A nanobody against the helices and loops of a phage protein

The surface that the nanobody covers on its target, a phage protein, combines helical segments with neighbouring loops and mixes charged with hydrophobic side chains. All structures and binding effects described here come from computational prediction, and none from a laboratory experiment.

Target sequence, possibly a single domain: MTLPENYRRVLNLIKVGADNPITGAEISLILKLEERSVQSIISSLITRYNVPIIGIRHGFNRGYFIPANKEELLGGAKAFYNQVQKEQERLSVLLNADLTSYKELLKGG

Starting nanobody: QVQLVESGGALVQPGGSLRLSCAASGFIFSKAVVRWYRQAPGKEREWVAGMSLRLGTSSYEDSVKGRFTISRDDARNTVYLQMNSLKPEDTAVYYCNVDWDGEYWGQGTQVTVSS

A model of the two together, with the target as the first chain:
Amino acid sequence: MTLPENYRRVLNLIKVGADNPITGAEISLILKLEERSVQSIISSLITRYNVPIIGIRHGFNRGYFIPANKEELLGGAKAFYNQVQKEQERLSVLLNADLTSYKELLKGG
Amino acid sequence: QVQLVESGGALVQPGGSLRLSCAASGFIFSKAVVRWYRQAPGKEREWVAGMSLRLGTSSYEDSVKGRFTISRDDARNTVYLQMNSLKPEDTAVYYCNVDWDGEYWGQGTQVTVSS
């Protein structure tokens, strides 16, 4: 079974190697797809179709690529790992939160 | 700091031509996607044309294809929209939009096509 047509069109634009990323805006322009649809398709390519797409969100090299080697893969995965750990810390605070004690921080401005 | 300055909007007769300019600074010009949008009175803003400056690829909304051409001048960090065979329905405020490390908008330039 082949990919849905728009999934294939998006995947064909995502190149191997961190030196040649393509942004969601560029994919949107080329394919005449809404950028939100491009983001949804890329998410599905990763989660449902197991395509190892790395997304760099900021900076001069932002965009999507498929890692050419394990070094590129691990570099991309590290940022995601750190975010997951940060979200786990936030969840722990919420699950243990006192709903009123934060107000003490507002007293001595 | 990203700055965009549109210019070139004017009043023209149907069938006339205009060239809009979007002068840009504060980002790496060659890595941006530049788009033109327009908004007629009482209507939603709509996409007109776009260009990936990195890839050199351009794309157009169907109603302007063949009449409008997007181009660039790298020495001046400027993107142009050449509008030919203008029609009354092309009357709108035209906005330059740049997508680089976020999305940025210019102030708009008025194009009026009237008999």
């Amino acid at each position: 079974m082949t990919l849905p047509e728009n999934y294939r069109r998006v995947l064909n634009l995502i190149k191997v190697g961190a030196d040649n990323p393509i942004t969601g805006a560029e994919i949107s322009l080329i394919l005449k797809l809404e950028e939100r649809s491009v983001q949804s398709i890329i998410s599905s390519l990763i989660t449902r179709y197991n395509v190892p797409i790395i997304g760099i969100r900021h900076g001069f090299n932002r965009g999507y690529f498929i890692p050419a080697n394990k070094e590129e893969l691990l570099g991309g995965a590290k940022a995601f790992y750190n975010q997951v750990q940060k979200e786990q810390e936030r969840l722990s605070v919420l699950l243990n939160a006192d709903l009123t004690s934060y107000k003490e921080l507002l007293k001595g401005g | 700091q990203v700055q965009l300055v549109e210019s070139g909007g004017a009043l023209v007769q149907p069938g006339g031509s205009l060239r809009l300019s979007c002068a840009a600074s504060g980002f790496i010009f060659s890595k941006a996607v530049v788009r033109w949008y327009r908004q007629a009175p009482g209507k939603e803003r709509e996409w007109v044309a776009g260009m990936s400056l990195r890839l050199g690829t351009s794309s157009y909304e169907d109603s302007v294809k063949g009449r409008f051409t997007i181009s660039r001048d790298d020495a001046r960090n400027t993107v142009y929209l050449q509008m030919n065979s203008l029609k009354p329905e092309d009357t709108a405020v035209y906005y330059c939009n740049v997508d680089w490390d976020g999305e940025y908008w210019g102030q708009g330039t008025q194009v009026t096509v009237s008999s």

Numbering is sequential along each chain, with no antibody scheme applied. The starting nanobody has no reliably modelled binding position. Each mutant is made from the working design, the best so far, and is compared with it.

(1) K31G in CDR1, compared with the starting design, is predicted to enhance affinity. The nanobody now settles into a defined position, with the backbone of G31 hydrogen-bonded to target R62. Removing the lysine may relieve repulsion from that arginine, or glycine may let the loop approach more closely. The mutant becomes the working design.

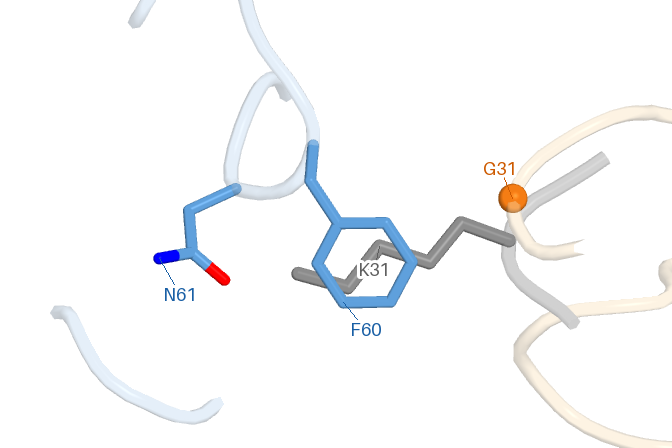
K31G beside target F60 and N61, with the old side chain gray, the new one orange and target residues blue, as in all close-ups. In every panel, a dashed line is a polar contact in that particular model; a bond that most other predictions lack is treated as absent in the text.

(2) Following S30G/V33Y/G50Q/D99S, the target is expected to be bound far less well. No dependable complex is modelled. In the working design, V33 rests against target A25 and E26, while S30 and G50 graze target F60 and L29 respectively. Tyrosine or glutamine may be too large for the available space, outweighing any relief from removing the charge of D99 near target E35.

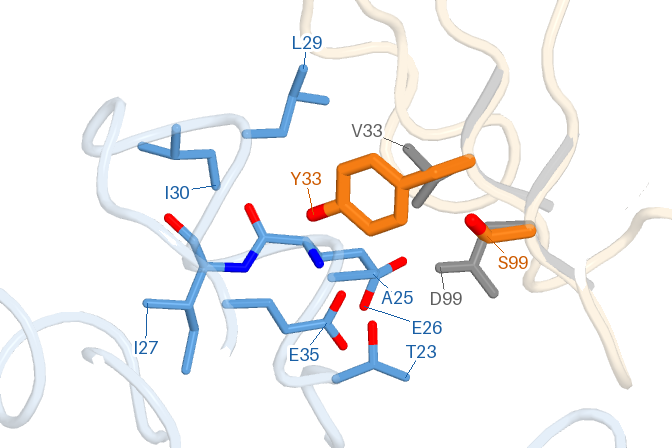
V33Y and D99S, overlaid on the earlier pose, near target A25, E26, L29 and E35.

(3) The G50V/S52K mutant is predicted to bind much less strongly. These CDR2 mutations leave the nanobody without a settled position. S52 normally lies against target E26 and hydrogen-bonds to it. Lysine complements that glutamate in charge but may be too long for a site that fits serine, and valine adds bulk beside target L29. Either could be responsible.

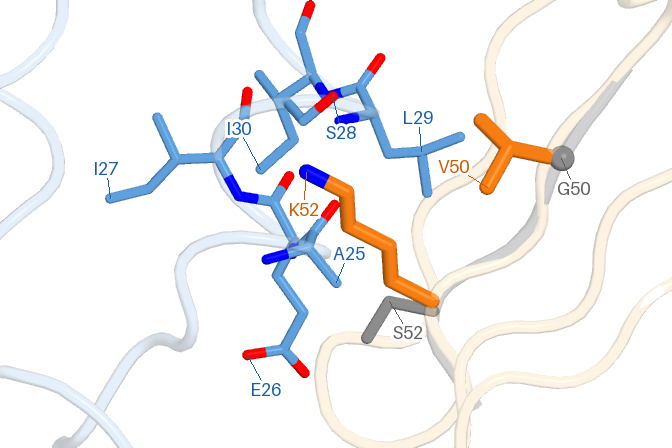
S52K and G50V, overlaid on the earlier pose, along target A25 to I30.

(4) R35N/G50D, compared with the working design, is predicted to reduce affinity sharply. The binding position again becomes uncertain. Binder R35 has only marginal contact with target A25 and E35, but its charge may help beside that glutamate. The mutant removes this positive charge and also introduces a carboxylate near the hydrophobic target L29.

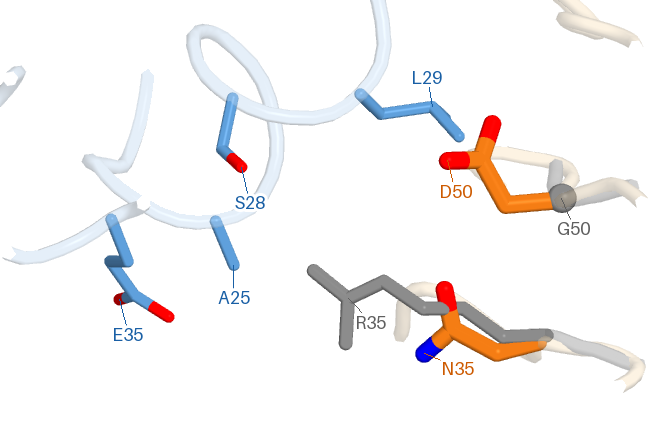
R35N and G50D, overlaid on the earlier pose, near target A25, S28, L29 and E35.

(5) Following R35E/S59L/D99E/D101N, much weaker binding is expected. No reliable complex emerges, although G50 is retained. Reversing the charge at binder position 35 plausibly repels target E35, which already has binder D99 nearby. Leucine also replaces S59, which hydrogen-bonds to the backbone of target L29, and asparagine replaces D101, which only skims target G59 and R62. The individual effects cannot be separated.

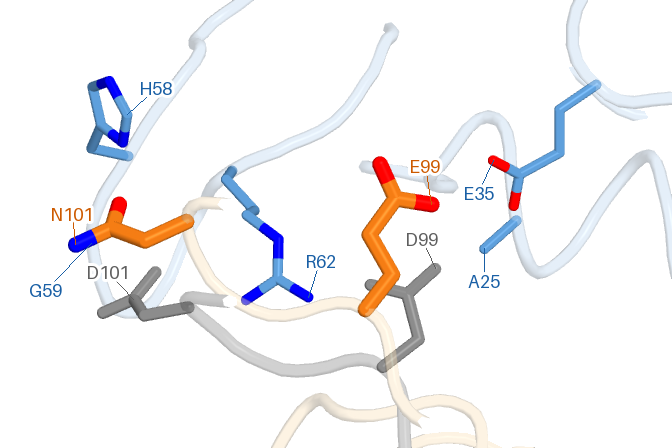
D99E and D101N near target A25, E35, H58, G59 and R62.

(6) The I28P/D101E mutant is computed to bind much more strongly. Where D101 in CDR3 only brushed the target, E101 lies against target H58 and hydrogen-bonds to the backbone of target G59. Binder D99 also gains contact with target A25, and binder W100 with target G59. The extra methylene of glutamate seems to supply useful reach. Position 28 makes no lasting contact before or after, but proline may help by stiffening CDR1, so the credit cannot be divided. Both mutations enter the working design.

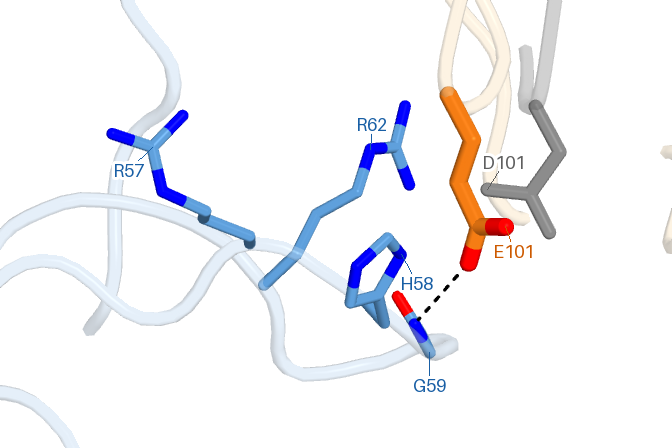
D101E beside target R57, H58, G59 and R62.

(7) S30E/V33N/S59A/D99E, set against the new working design, is predicted to lower affinity. N33 keeps the contact with target A25 but loses the one with E26. A59 still touches target L29 but has no hydroxyl to bond to its backbone, and binder L55 parts from target I22. E99 forms a salt bridge with target R62 in place of a backbone hydrogen bond, while position 30 still only grazes target F60. The new ion pair apparently fails to offset the losses.

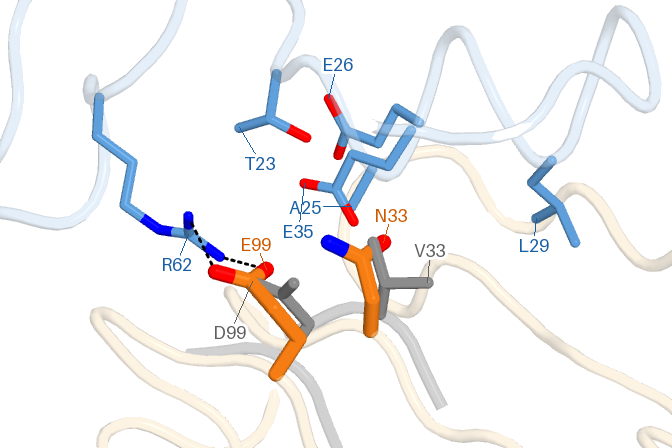
D99E and V33N near target A25, E26, E35 and R62.

(8) Following G31I/S59Q, the target is expected to be bound less well. I31 contacts target F60 but gives up the backbone hydrogen bond to R62. Q59 keeps the bond to target L29 and reaches K32, and binder D99 gains a salt bridge with target R62. However, binder R54 loses its bonds to the backbone of target F60 and R62, and binder S52 fits less closely against target E26. The added bulk may shift CDR2 from its seat.

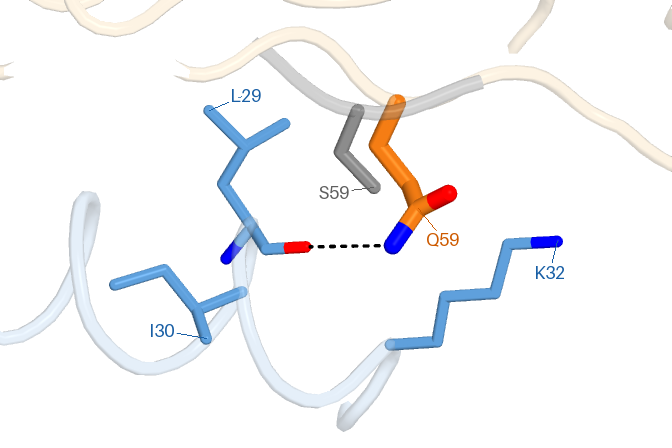
S59Q beside target L29, I30 and K32.

(9) The R35G/G50R/S59Q/E101K mutant is predicted to bind far less strongly. It has no well-defined position on the target. Glycine removes the salt bridge that binder R35 makes with target E35 in the working design, and lysine replaces the glutamate that bonds to the backbone of target G59. Arginine at position 50 may also crowd target L29, so several causes are possible.

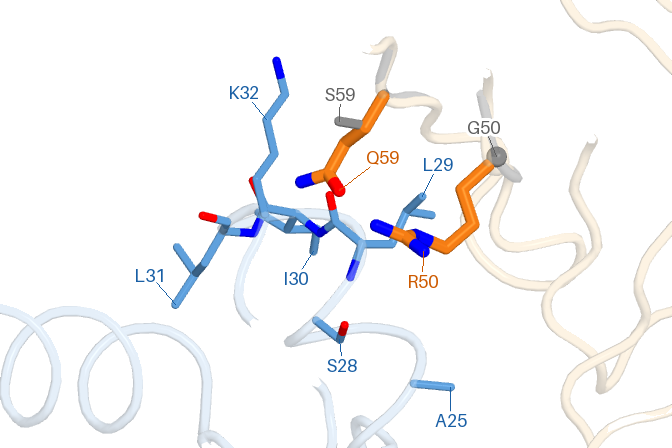
G50R and S59Q, overlaid on the earlier pose, near target A25 and S28 to K32.

(10) S30V/A32W/R35V/G50L, compared with the working design, is predicted to cut affinity severely. The model cannot place the mutant with confidence. S30, A32 and G50 only skirt target F60, R62 and L29 respectively, but a light contact need not mean there is room for a larger hydrophobic group. The salt bridge to target E35 is also forfeited.

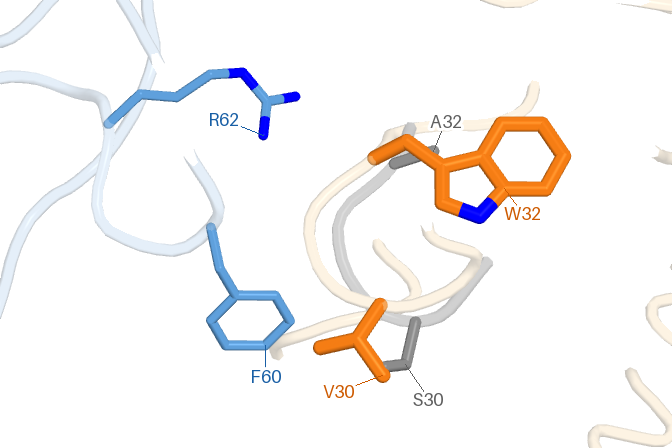
A32W and S30V, overlaid on the earlier pose, beside target F60 and R62.

(11) Following R54K/S59T, binding is expected to be weaker. R54 in CDR2 hydrogen-bonds to the backbone of target P21, F60 and R62, lies against P21 and F60, and forms a salt bridge with target E26. Lysine retains only the P21 hydrogen bond and the salt bridge, presumably because one amino group cannot span the partners of a broad guanidinium. T59 preserves the contacts of serine, though it may still contribute to the decline. Binder R35 gains a bond to the backbone of target A25, while binder S52 loses its close fit against target E26.

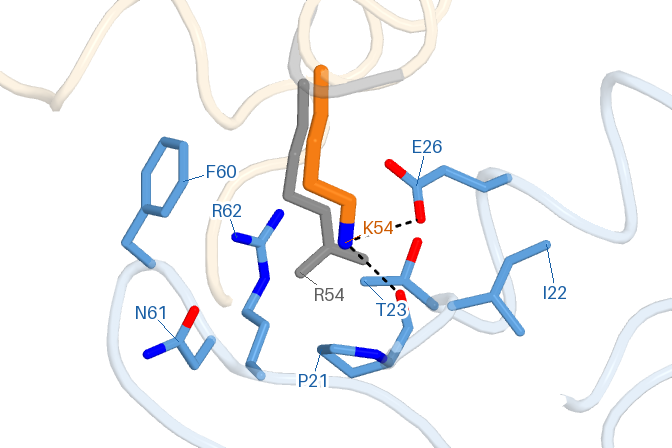
R54K among target P21, E26, F60 and R62.

(12) The M51F mutant is predicted to bind less strongly. Both side chains have only a glancing contact with target L29, so the direct contacts explain little. Framework residue W47 loses touch with target K32, which suggests that the ring acts indirectly by altering the base of CDR2.

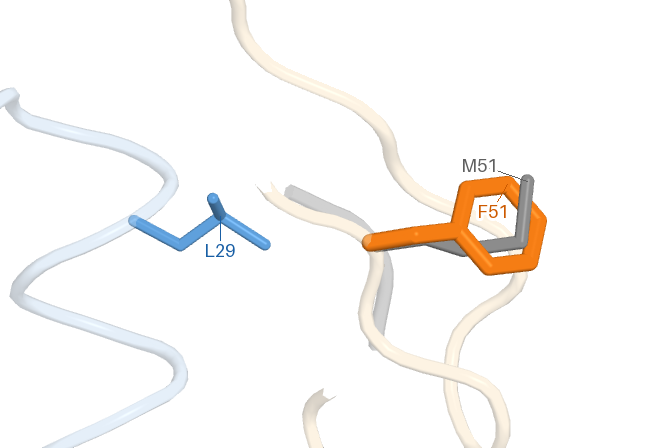
M51F near target L29.

(13) R35V/G50V/T57S/D99E, relative to the working design, is predicted to reduce affinity greatly. No stable placement is found. T57S trims a residue that only skims target L29 and I30, and D99E was compatible with a defined complex in mutant 7. Suspicion therefore falls mainly on the missing salt bridge to target E35 and the added bulk at position 50, although neither is tested alone.

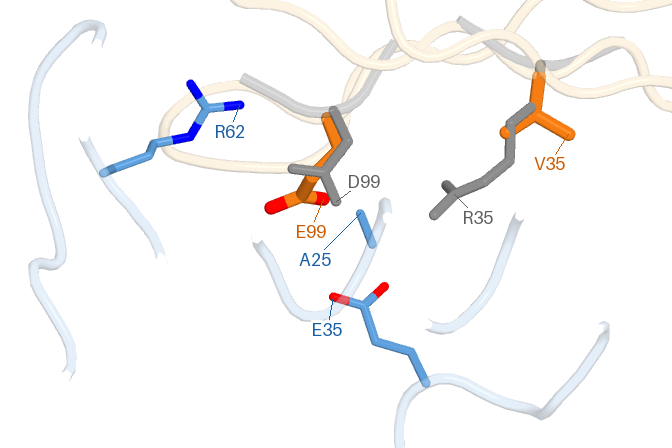
D99E and R35V, overlaid on the earlier pose, near target A25, E35 and R62.

(14) Following R54F, the target is expected to be bound far less well. This single mutation is enough to leave the binding position unresolved. Phenylalanine might lie against target P21 and F60, but its ring can neither donate hydrogen bonds to the backbone nor pair with target E26. Together with the lysine mutant, this suggests that the site needs both the charge and the multiple donors of arginine.

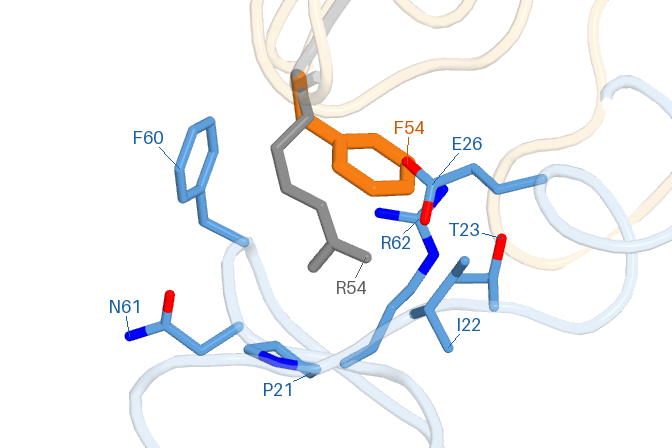
R54F, overlaid on the earlier pose, among target P21, E26, F60 and R62.

(15) The S59F mutant is computed to bind much less strongly. F59 lies against target L29 and I30 but loses the hydrogen bond to the L29 backbone. Binder W47 gains contact with target L29, and binder R35 bonds to the backbone of target A25, yet binder R54 and L55 lose their close fit against target P21 and I22. The ring appears to buy local hydrophobic contact at the cost of a polar bond and the seating of CDR2.

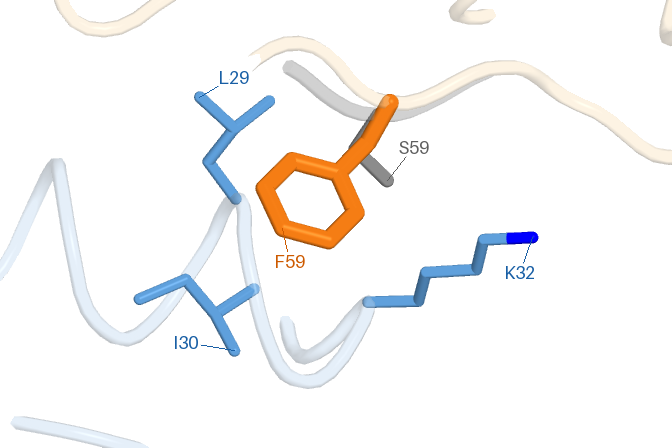
S59F beside target L29, I30 and K32.

(16) A32G/V34F/T57I/E103D, compared with the working design, is predicted to enhance affinity. I57 in CDR2 nestles against target L29 and I30, which threonine only skimmed. Binder W47 also gains contact with target L29, and binder D99 forms a salt bridge with target R62. G32 and F34 make no persistent target contact, and D103 brings a like charge near target E35. Isoleucine on the hydrophobic patch is the most evident explanation, but no mutant isolates it. All four mutations are carried forward.

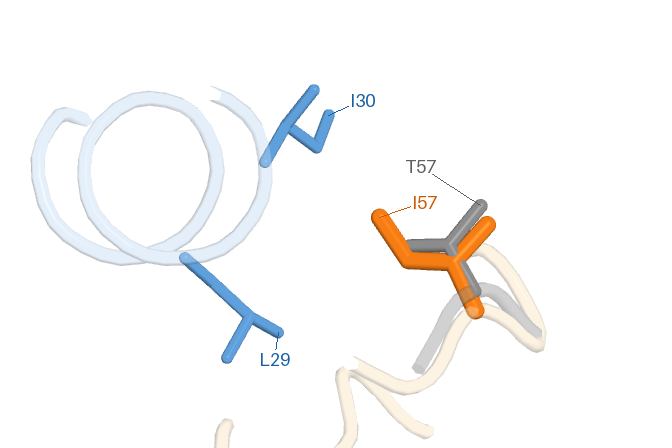
T57I beside target L29 and I30.

This last mutant is the best design overall. It carries I28P/K31G/A32G/V34F/T57I/D101E/E103D, has a confidently modelled interface, and is predicted to bind far better than the starting nanobody.

Final nanobody: QVQLVESGGALVQPGGSLRLSCAASGFPFSGGVFRWYRQAPGKEREWVAGMSLRLGISSYEDSVKGRFTISRDDARNTVYLQMNSLKPEDTAVYYCNVDWEGDYWGQGTQVTVSS

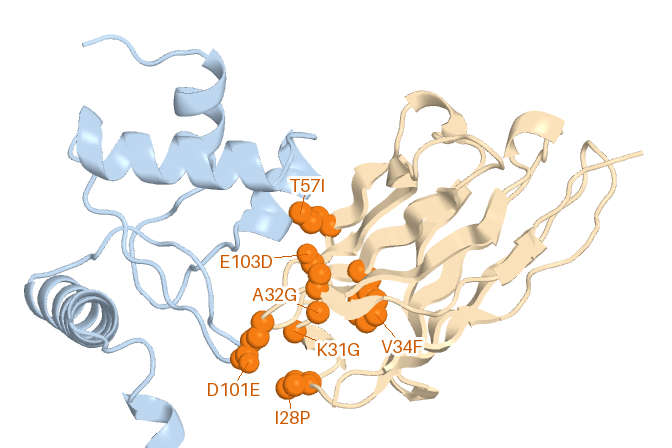
The final complex, with the target pale blue, the nanobody pale orange and side chains that differ from the start shown as orange spheres.

For this target, the predictions favor an arginine at binder position 54, linking E26 of the target helix to the loop backbone at P21, F60 and R62. Binder S52 adds a hydrogen bond to the same glutamate. Hydrophobic side chains at binder positions 33, 47, 55 and 57 cover target I22, A25, L29 and I30, while a small hydroxyl residue at 59 bonds to the L29 backbone. Along the target loop from H58 to R62, the favored design uses G31, D99, W100 and the longer glutamate at 101. At the edges, binder R35 pairs with target E35, and framework D62 with target K32.

The clearest changes to avoid, each predicted to weaken binding on its own, are phenylalanines at binder positions 51, 54 and 59. Every mutant that replaces G50 or R35 also fares much worse, so both are best retained, though the evidence comes only from combined mutations. Added hydrophobic contact appears to help only where it leaves the existing hydrogen bonds in place.